# Antibody Fv variants against the BRCT domain of Orientia tsutsugamushi DNA ligase

Target, the BRCT domain of *Orientia tsutsugamushi* DNA ligase: GDNLLLSNQTIVFTGTFATVSRSEIKVQAEKLGAKVGTQVSNNTDLLVVGNKAGNKLQKAQQLGIKIINEEEWIKMVNEL

Starting Fv, with heavy (HC) and light (LC) chains each numbered sequentially: VH: QVQLVQSGAEVKKPGASVKVSCKAFGYNFLSYRIHWVRQAPGQGLEWVGWILPALGLTNYAQKFQGRVTMTRDTSISTAYMELSRLRSDDTAVYYCARMTKLPGGAQVFDYWGQGTMVTVSS VL: DIQMTQSPSSVSASVGDRVTIACRASQSIDSNVNWYQQRPGKAPQLLIYAASSLYSGVPSRFSGSGSGTDFTLTINSLQPEDFATYYCQQVYMYYATFGGGTKLEIK

Backbone model:
């Protein structure tokens, strides 16, 4: 259950990513144990934004959800 | 059994930095945020920030932005909080606490370290 | 930042008494309030989460209520081990804020 690196984390991805597809980054997060959400909510732990982020970015800012960009995500994951 | 064990008391002069450690036992250190909370003598609890060990991702209270750095060493399941440019009003007990989600998504601090006293005196 | 205002700052009471502690948020936080007990020299321990839910192992004499901005912690029949300091906490989104604390002293 909680023996994977990102267990207990709900992550939302939004926008267009330059180096990976949306489906690839979702699979990457899921292999690390994260739950990938489709909506930003109070249960969202992290929003990862690509280019042309829309309503989800605004919602995350309003809710105070931690926001990182694609480069930050890739660097963090590659350091695992 | 889940346990968080902190480093020992520190005495510092104003202007110095302090780095407090928090070693985790009995659970998957990487998957739970570690929060830091301080308590000045005779005062209440004040939230400092959190780190997610798996990613090294952090979030700091506005009051501490620019003076606090939270890091971790995943190989020894240890989180760190470093506070720079210390002043006398940073004198406090510093706690680490694990955050978990309970049913319904409530976020709680379920296990706390024993606290580390940091004294800043001229 | 959301401010949490706790009252009273201290209360003196006897074993068997009913004690109520109030906590007010500077803006609506729905039911995103936890309550902690801190005994002298010890780290805080969780009592109540989500405003009214009792944490596992916590005696039923503790209860919480409220939503929005106004929250209360009630101890119905005070026991000797309940003399401690109590903190409300909001954990709304990605940060936390504590109330100023209420010290419960034996009369």
């Amino acid at each position: 259950g909680d023996n994977l690196l990102l267990s207990n984390q709900t992550i939302v991805f939004t926008g267009t990513f330059a180096t990976v597809s949306r489906s690839e980054i979702k699979v990457q997060a899921e292999k690390l144990g994260a739950k990938v959400g489709t909506q930003v909510s109070n249960n969202t732990d992290l929003l990862v934004v690509g280019n042309k982020a829309g309503n989800k970015l605004q919602k995350a800012q309003q809710l105070g959800i931690k926001i990182i960009n694609e480069e930050e995500w890739i660097k963090m994951v590659n350091e695992l | 059994q889940v346990q968080l064990v902190q480093s020992g008391a520190e005495v510092k002069k104003p202007g110095a930095s302090v780095k407090v450690s928090c070693k985790a036992f009995g659970y998957n250190f990487l998957s739970y945020r570690i929060h830091w909370v301080r308590q000045a003598p005779g005062q209440g609890l004040e939230w400092v920030g959190w780190i997610l060990p798996a990613l090294g991702l952090t979030n700091y209270a506005q009051k501490f932005q620019g003076r606090v750095t939270m890091t971790r060493d995943t190989s020894i399941s240890t989180a760190y909080m470093e506070l720079s440019r210390l002043r006398s009003d940073d004198t406090a007990v510093y706690y680490c606490a694990r955050m978990t989600k309970l049913p319904g998504g409530a976020q709680v601090f379920d296990y706390w370290g024993q606290g580390t006293m940091v004294t800043v005196s001229s | 930042d959301i401010q949490m205002t706790q009252s009273p700052s201290s209360v003196s009471a006897s074993v068997g008494d009913r004690v109520t502690i109030a906590c007010r948020a500077s803006q609506s936080i729905d039911s995103n309030v936890n309550w902690y007990q801190q005994r002298p020299g010890k780290a805080p321990q969780l009592l109540i989460y989500a405003a009214s839910s009792l944490y596992s192992g916590v005696p039923s004499r503790f209860s919480g209520s409220g939503s929005g901005t106004d929250f209360t912690l009630t101890i119905n029949s005070l026991q000797p081990e309940d003399f401690a300091t109590y903190y409300c906490q909001q954990v709304y989104m990605y940060y936390a804020t504590f109330g100023g604390g209420t010290k419960l002293e034996i009369k």

All structures and binding effects described here came from computation, not measurement.

## HC R33Y

HC R33 in CDR-H1 lay against target D45, forming a salt bridge and a hydrogen bond to its backbone. It was changed to tyrosine, and the predicted outcome was a decline in binding. No reliable pose emerged, but a rigid ring may be poorly shaped to engage D45.

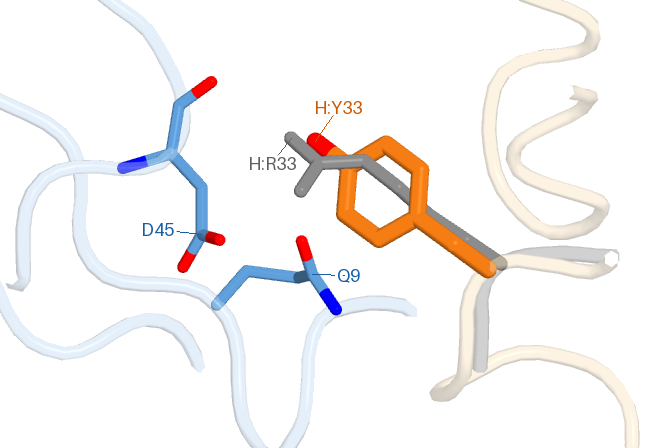
HC R33Y is shown with the old side chain in gray, the new one in orange, and target Q9 and D45 in blue. Dashes in these pictures mark polar contacts in a single prediction; some don't hold up in repeat predictions, and the text doesn't count them.

## HC N28R

HC N28 in CDR-H1 hydrogen-bonded to the backbone of target D2 and L4. Arginine here lowered predicted affinity. Its contacts were uncertain, although a long, charged side chain plausibly suited this leucine-rich stretch of the target poorly.

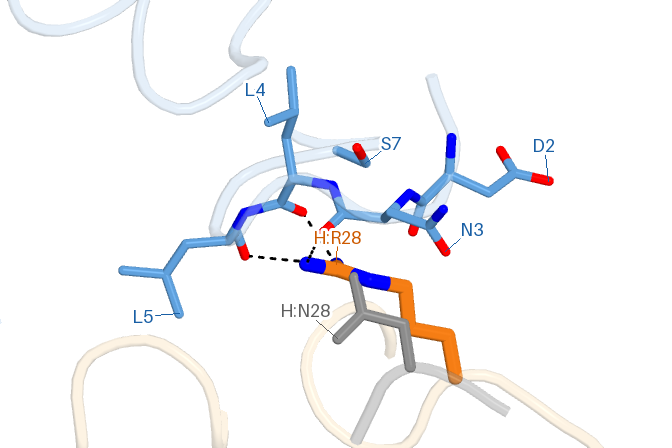
HC N28R is shown with target D2, N3, L4, L5 and S7.

## HC R33H

Histidine in place of HC R33, the partner of target D45, disfavored binding in the model. The complex could not be placed with confidence. Like tyrosine, histidine may have lacked the flexibility to direct a polar group toward D45.

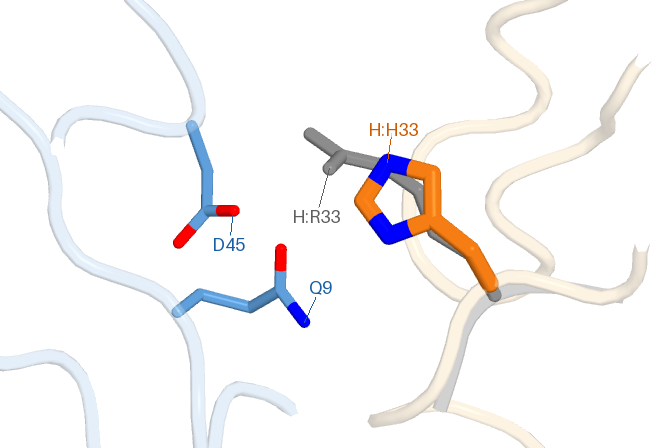
HC R33H is shown beside target Q9 and D45.

## HC K101L

HC K101 in CDR-H3 formed a salt bridge with target D45 and a hydrogen bond to the backbone of target N43. When it became leucine, computed binding declined. The pose was unresolved, but leucine can make neither interaction, which probably explained the loss.

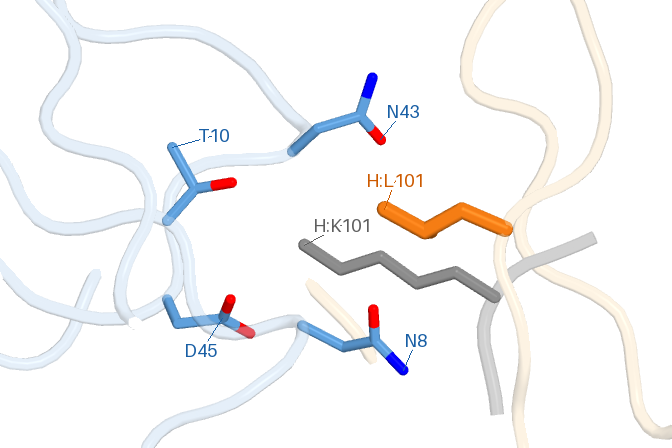
HC K101L is shown with target N8, T10, N43 and D45.

## HC L57V

HC L57 in CDR-H2 rested against target L46, K66 and M76. Valine reduced predicted affinity. No dependable structure resulted; the shorter, β-branched side chain may have fallen short of this largely nonpolar patch.

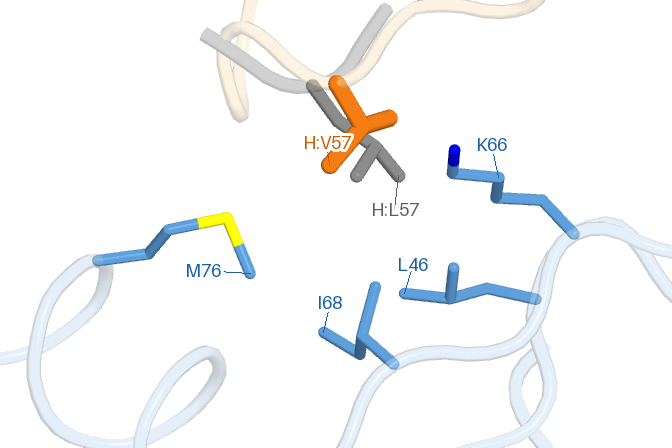
HC L57V is shown with target L46, K66, I68 and M76.

## HC S31F

HC S31 in CDR-H1 hydrogen-bonded to the backbone of target L4 and L5, touched S7, and bonded to Q9 through its own backbone. Phenylalanine at this site was predicted to disfavor binding. The geometry remained uncertain, but the ring was probably too bulky so close to the target loop.

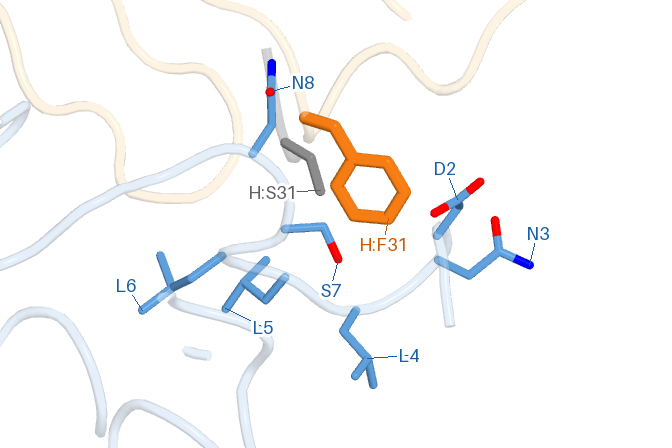
HC S31F is shown with target residues D2 through N8.

## HC N59D

HC N59 in CDR-H2 only grazed target K66. It was replaced with aspartate, and the modelled result was weaker binding. No trustworthy pose was obtained, and the original contact did not explain the decline.

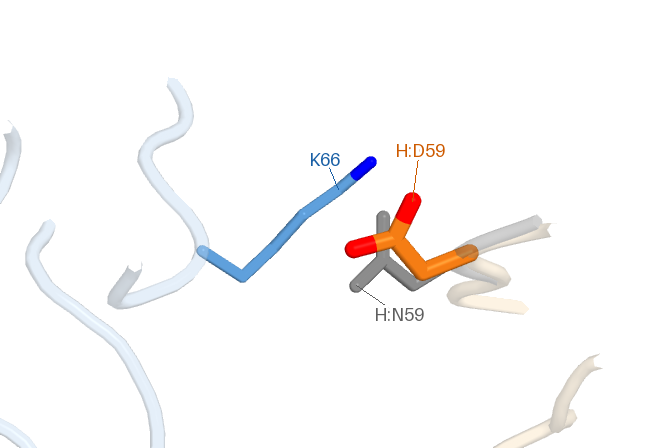
HC N59D is shown beside target K66.

## HC N28K

Lysine replaced HC N28, which bonded to the backbone of target D2 and L4. The mutation lowered computed affinity, leaving the starting Fv as the working design. Its contacts could not be assigned, but the parallel with arginine suggested that long cationic residues fit poorly here.

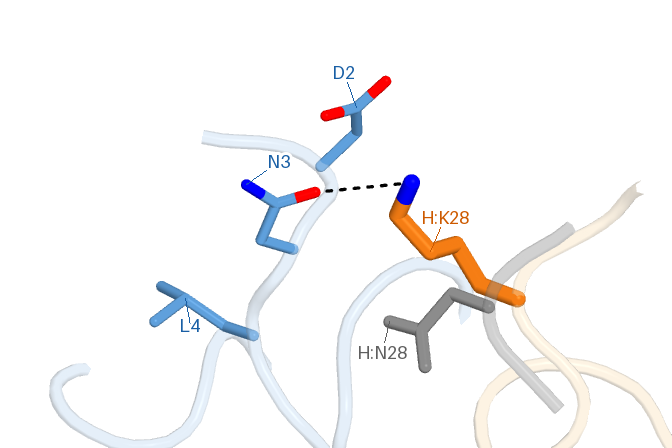
HC N28K is shown with target D2, N3 and L4.

## HC N28F

HC N28, with its hydrogen bonds to target D2 and L4, was next exchanged for phenylalanine. This strongly favored predicted binding, and the variant became the working design.

The ring packed against target N3, L4 and L5. HC S31 gained side-chain and backbone hydrogen bonds to target N8 while losing its bond to L4 and its contact with S7. HC L55 reached target L80, and HC R33 lost its bond to the backbone of target D45. Covering the target leucines probably outweighed the lost polar interactions, for which water would compete.

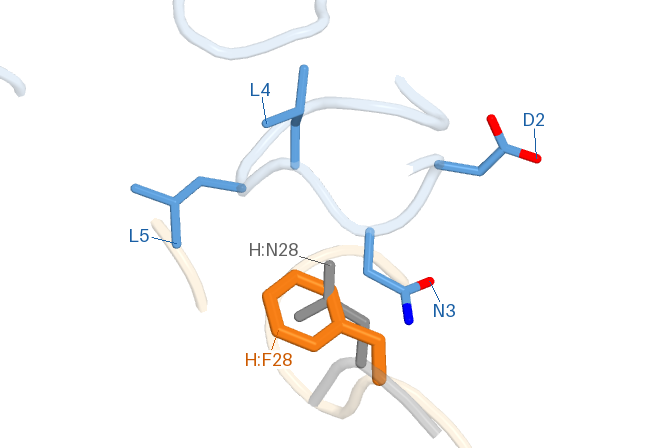
HC N28F is shown with target D2, N3, L4 and L5.

## HC A54F

HC A54 in CDR-H2 sat against target L5. It was enlarged to phenylalanine, and the predicted outcome was a steep decline. The ring met target L6 and L80 instead. HC L55 lost contact with target L6, HC W50 lost target K66, and HC S31 lost its backbone bond to target N8. The added bulk apparently displaced neighbors that were already well seated.

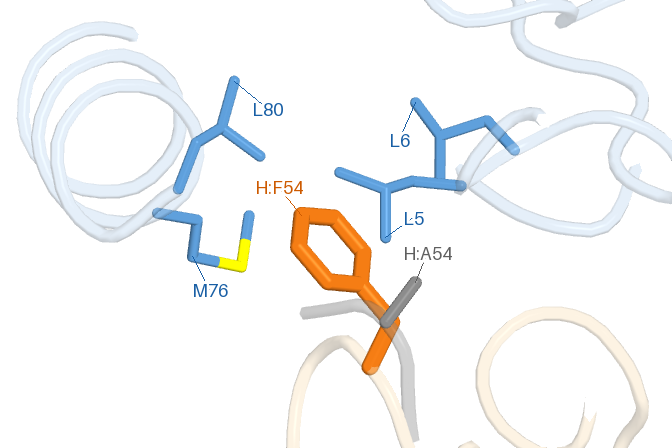
HC A54F is shown with target L5, L6, M76 and L80.

## HC S31N

In the working design, HC S31 bonded to target N8 and Q9 through its backbone and to N8 through its hydroxyl. Asparagine decreased predicted affinity. It bonded to target S7, N8 and the backbone of D2 and L4, while its own backbone held Q9 but no longer N8. LC Y94 shifted from target G64 to T44. The added hydrogen bonds may not have repaid the cost of accommodating a larger residue.

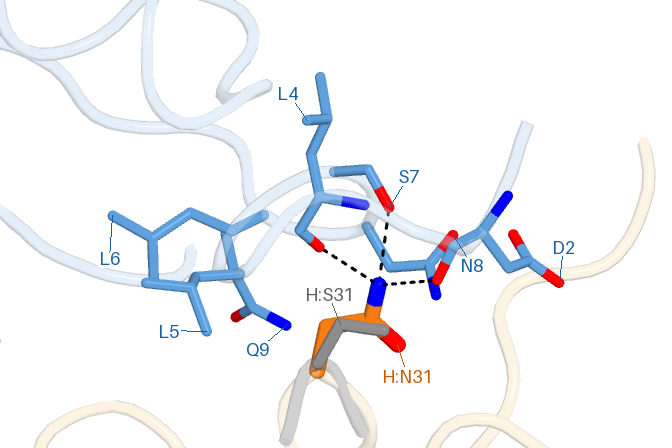
HC S31N is shown with target D2 and L4 through Q9.

## HC F28W

HC F28 lay across target N3, L4 and L5. Tryptophan in its place disfavored modelled binding. The indole touched N3 and hydrogen-bonded to the backbone of N3 and L4, but no longer packed against either leucine. This supported the inference that nonpolar contact was what made phenylalanine useful.

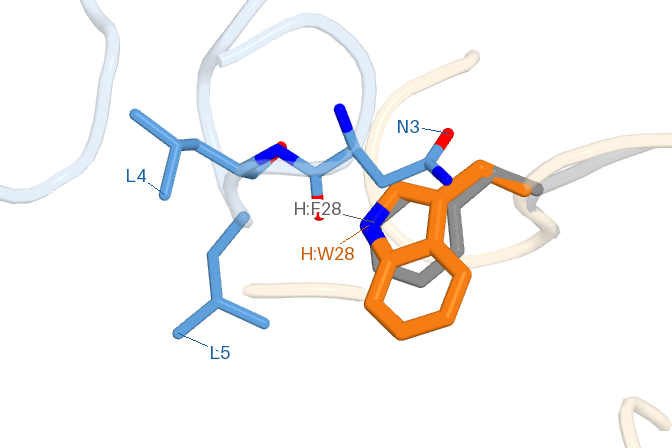
HC F28W is shown with target N3, L4 and L5.

## HC K101N

HC K101, which paired with target D45 and the backbone of N43, was changed to asparagine. Predicted binding fell sharply, and no reliable pose was found. Together with the leucine variant, this suggested a need for lysine's reach and charge that polarity alone could not meet.

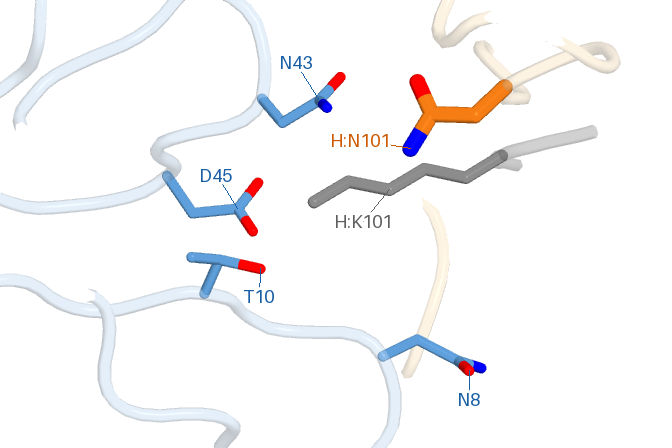
HC K101N is shown with target N8, T10, N43 and D45.

## HC S31D

Aspartate replaced HC S31, the hydrogen-bonding partner of target N8 and Q9. It greatly lowered computed affinity. The arrangement of the complex was unclear, but a carboxylate would probably be costly to bury near the loop's backbone carbonyls.

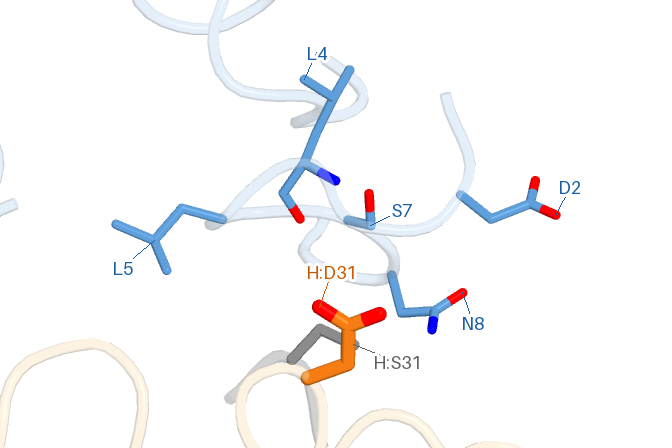
HC S31D is shown with target D2, L4, L5, S7 and N8.

## HC S31L

Leucine at the same site, where HC S31 engaged target N8 and Q9, strongly disfavored predicted binding. It too gave no dependable pose. Aromatic, amide, acidic and aliphatic replacements had all fared worse than serine, suggesting a preference for a small polar residue.

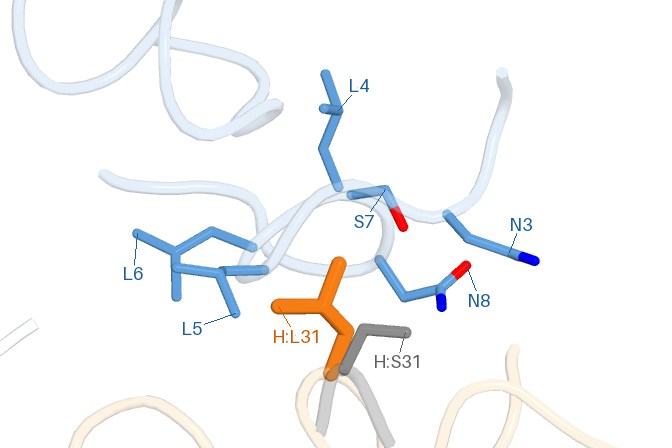
HC S31L is shown laid onto the working design's pose, with target residues N3 through N8.

## LC A96W

LC A96 in CDR-L3 had no persistent contact with the target. It was changed to tryptophan; predicted binding improved, and the mutation joined HC N28F in the working design.

The tryptophan made no persistent target contact either. However, LC Y94 gained packing against target N42 and hydrogen bonds to the backbone of N42 and T44, while LC M93 lost contact with target Q62. The benefit was probably indirect, perhaps from the indole bracing CDR-L3.

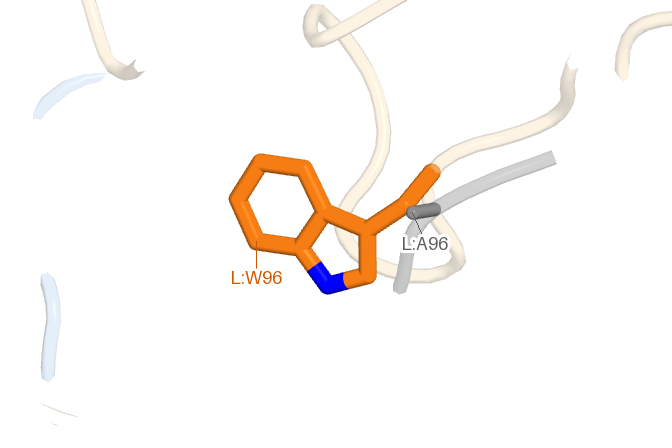
LC A96W is shown with no target residue near enough to be drawn.

## HC R33Q

HC R33 still lay against target D45 and formed a salt bridge with it. Glutamine raised predicted affinity and was retained in the working design.

HC Q33 hydrogen-bonded to both target Q9 and D45. HC N59 gained a bond to the backbone of target G64, and the backbones of HC G105 and LC V91 bonded to target N43 and N42, respectively. LC Y94 lost its recent contacts with target N42 and T44. With HC K101 already pairing with D45, a second positive charge may have been dispensable, and a flexible amide could bridge two polar partners. Tyrosine and histidine had been tested in the starting Fv, so their comparison with glutamine was indirect.

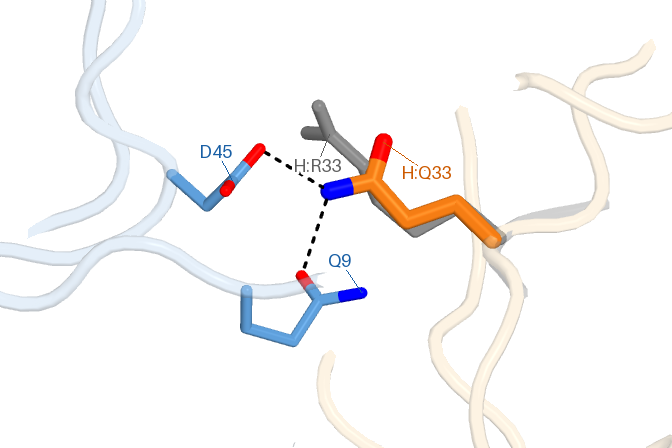
HC R33Q is shown beside target Q9 and D45.

## HC N28F/R33Q with LC A96W

The best design carried these three mutations and was predicted to bind far better than the starting Fv, with a confidently modelled interface.

Final sequence: VH: QVQLVQSGAEVKKPGASVKVSCKAFGYFFLSYQIHWVRQAPGQGLEWVGWILPALGLTNYAQKFQGRVTMTRDTSISTAYMELSRLRSDDTAVYYCARMTKLPGGAQVFDYWGQGTMVTVSS VL: DIQMTQSPSSVSASVGDRVTIACRASQSIDSNVNWYQQRPGKAPQLLIYAASSLYSGVPSRFSGSGSGTDFTLTINSLQPEDFATYYCQQVYMYYWTFGGGTKLEIK

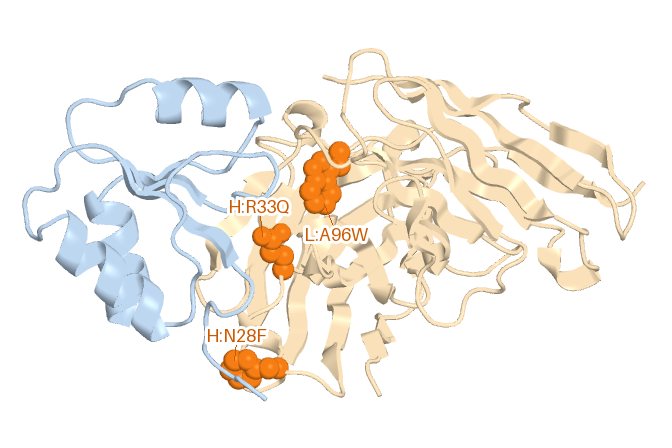
The whole complex is shown with the target in pale blue, the Fv in pale orange, and the side chains of HC N28F/R33Q and LC A96W as orange spheres.

The predictions favored nonpolar cover for two target patches. At target N3 to L5, phenylalanine suited HC 28, while HC L30 and a small HC A54 also met L5. Across target L6, L46, K66, M76 and L80, HC L55 and L57 supplied the packing.

The polar surface favored a small serine at HC 31 for target N8 and Q9, a neutral glutamine at HC 33 for target Q9 and D45, and a long, cationic lysine at HC 101 for target T10, N43 and D45. LC residues 91 to 94 engaged target N42, L63 and G64 but were not varied, and tryptophan at LC 96 appeared to help indirectly.

The predictions argued against cationic residues or tryptophan in place of phenylalanine at HC 28, larger side chains at HC 31 and 54, rings at HC 33, valine at HC 57, aspartate at HC 59, and shorter, uncharged residues at HC 101.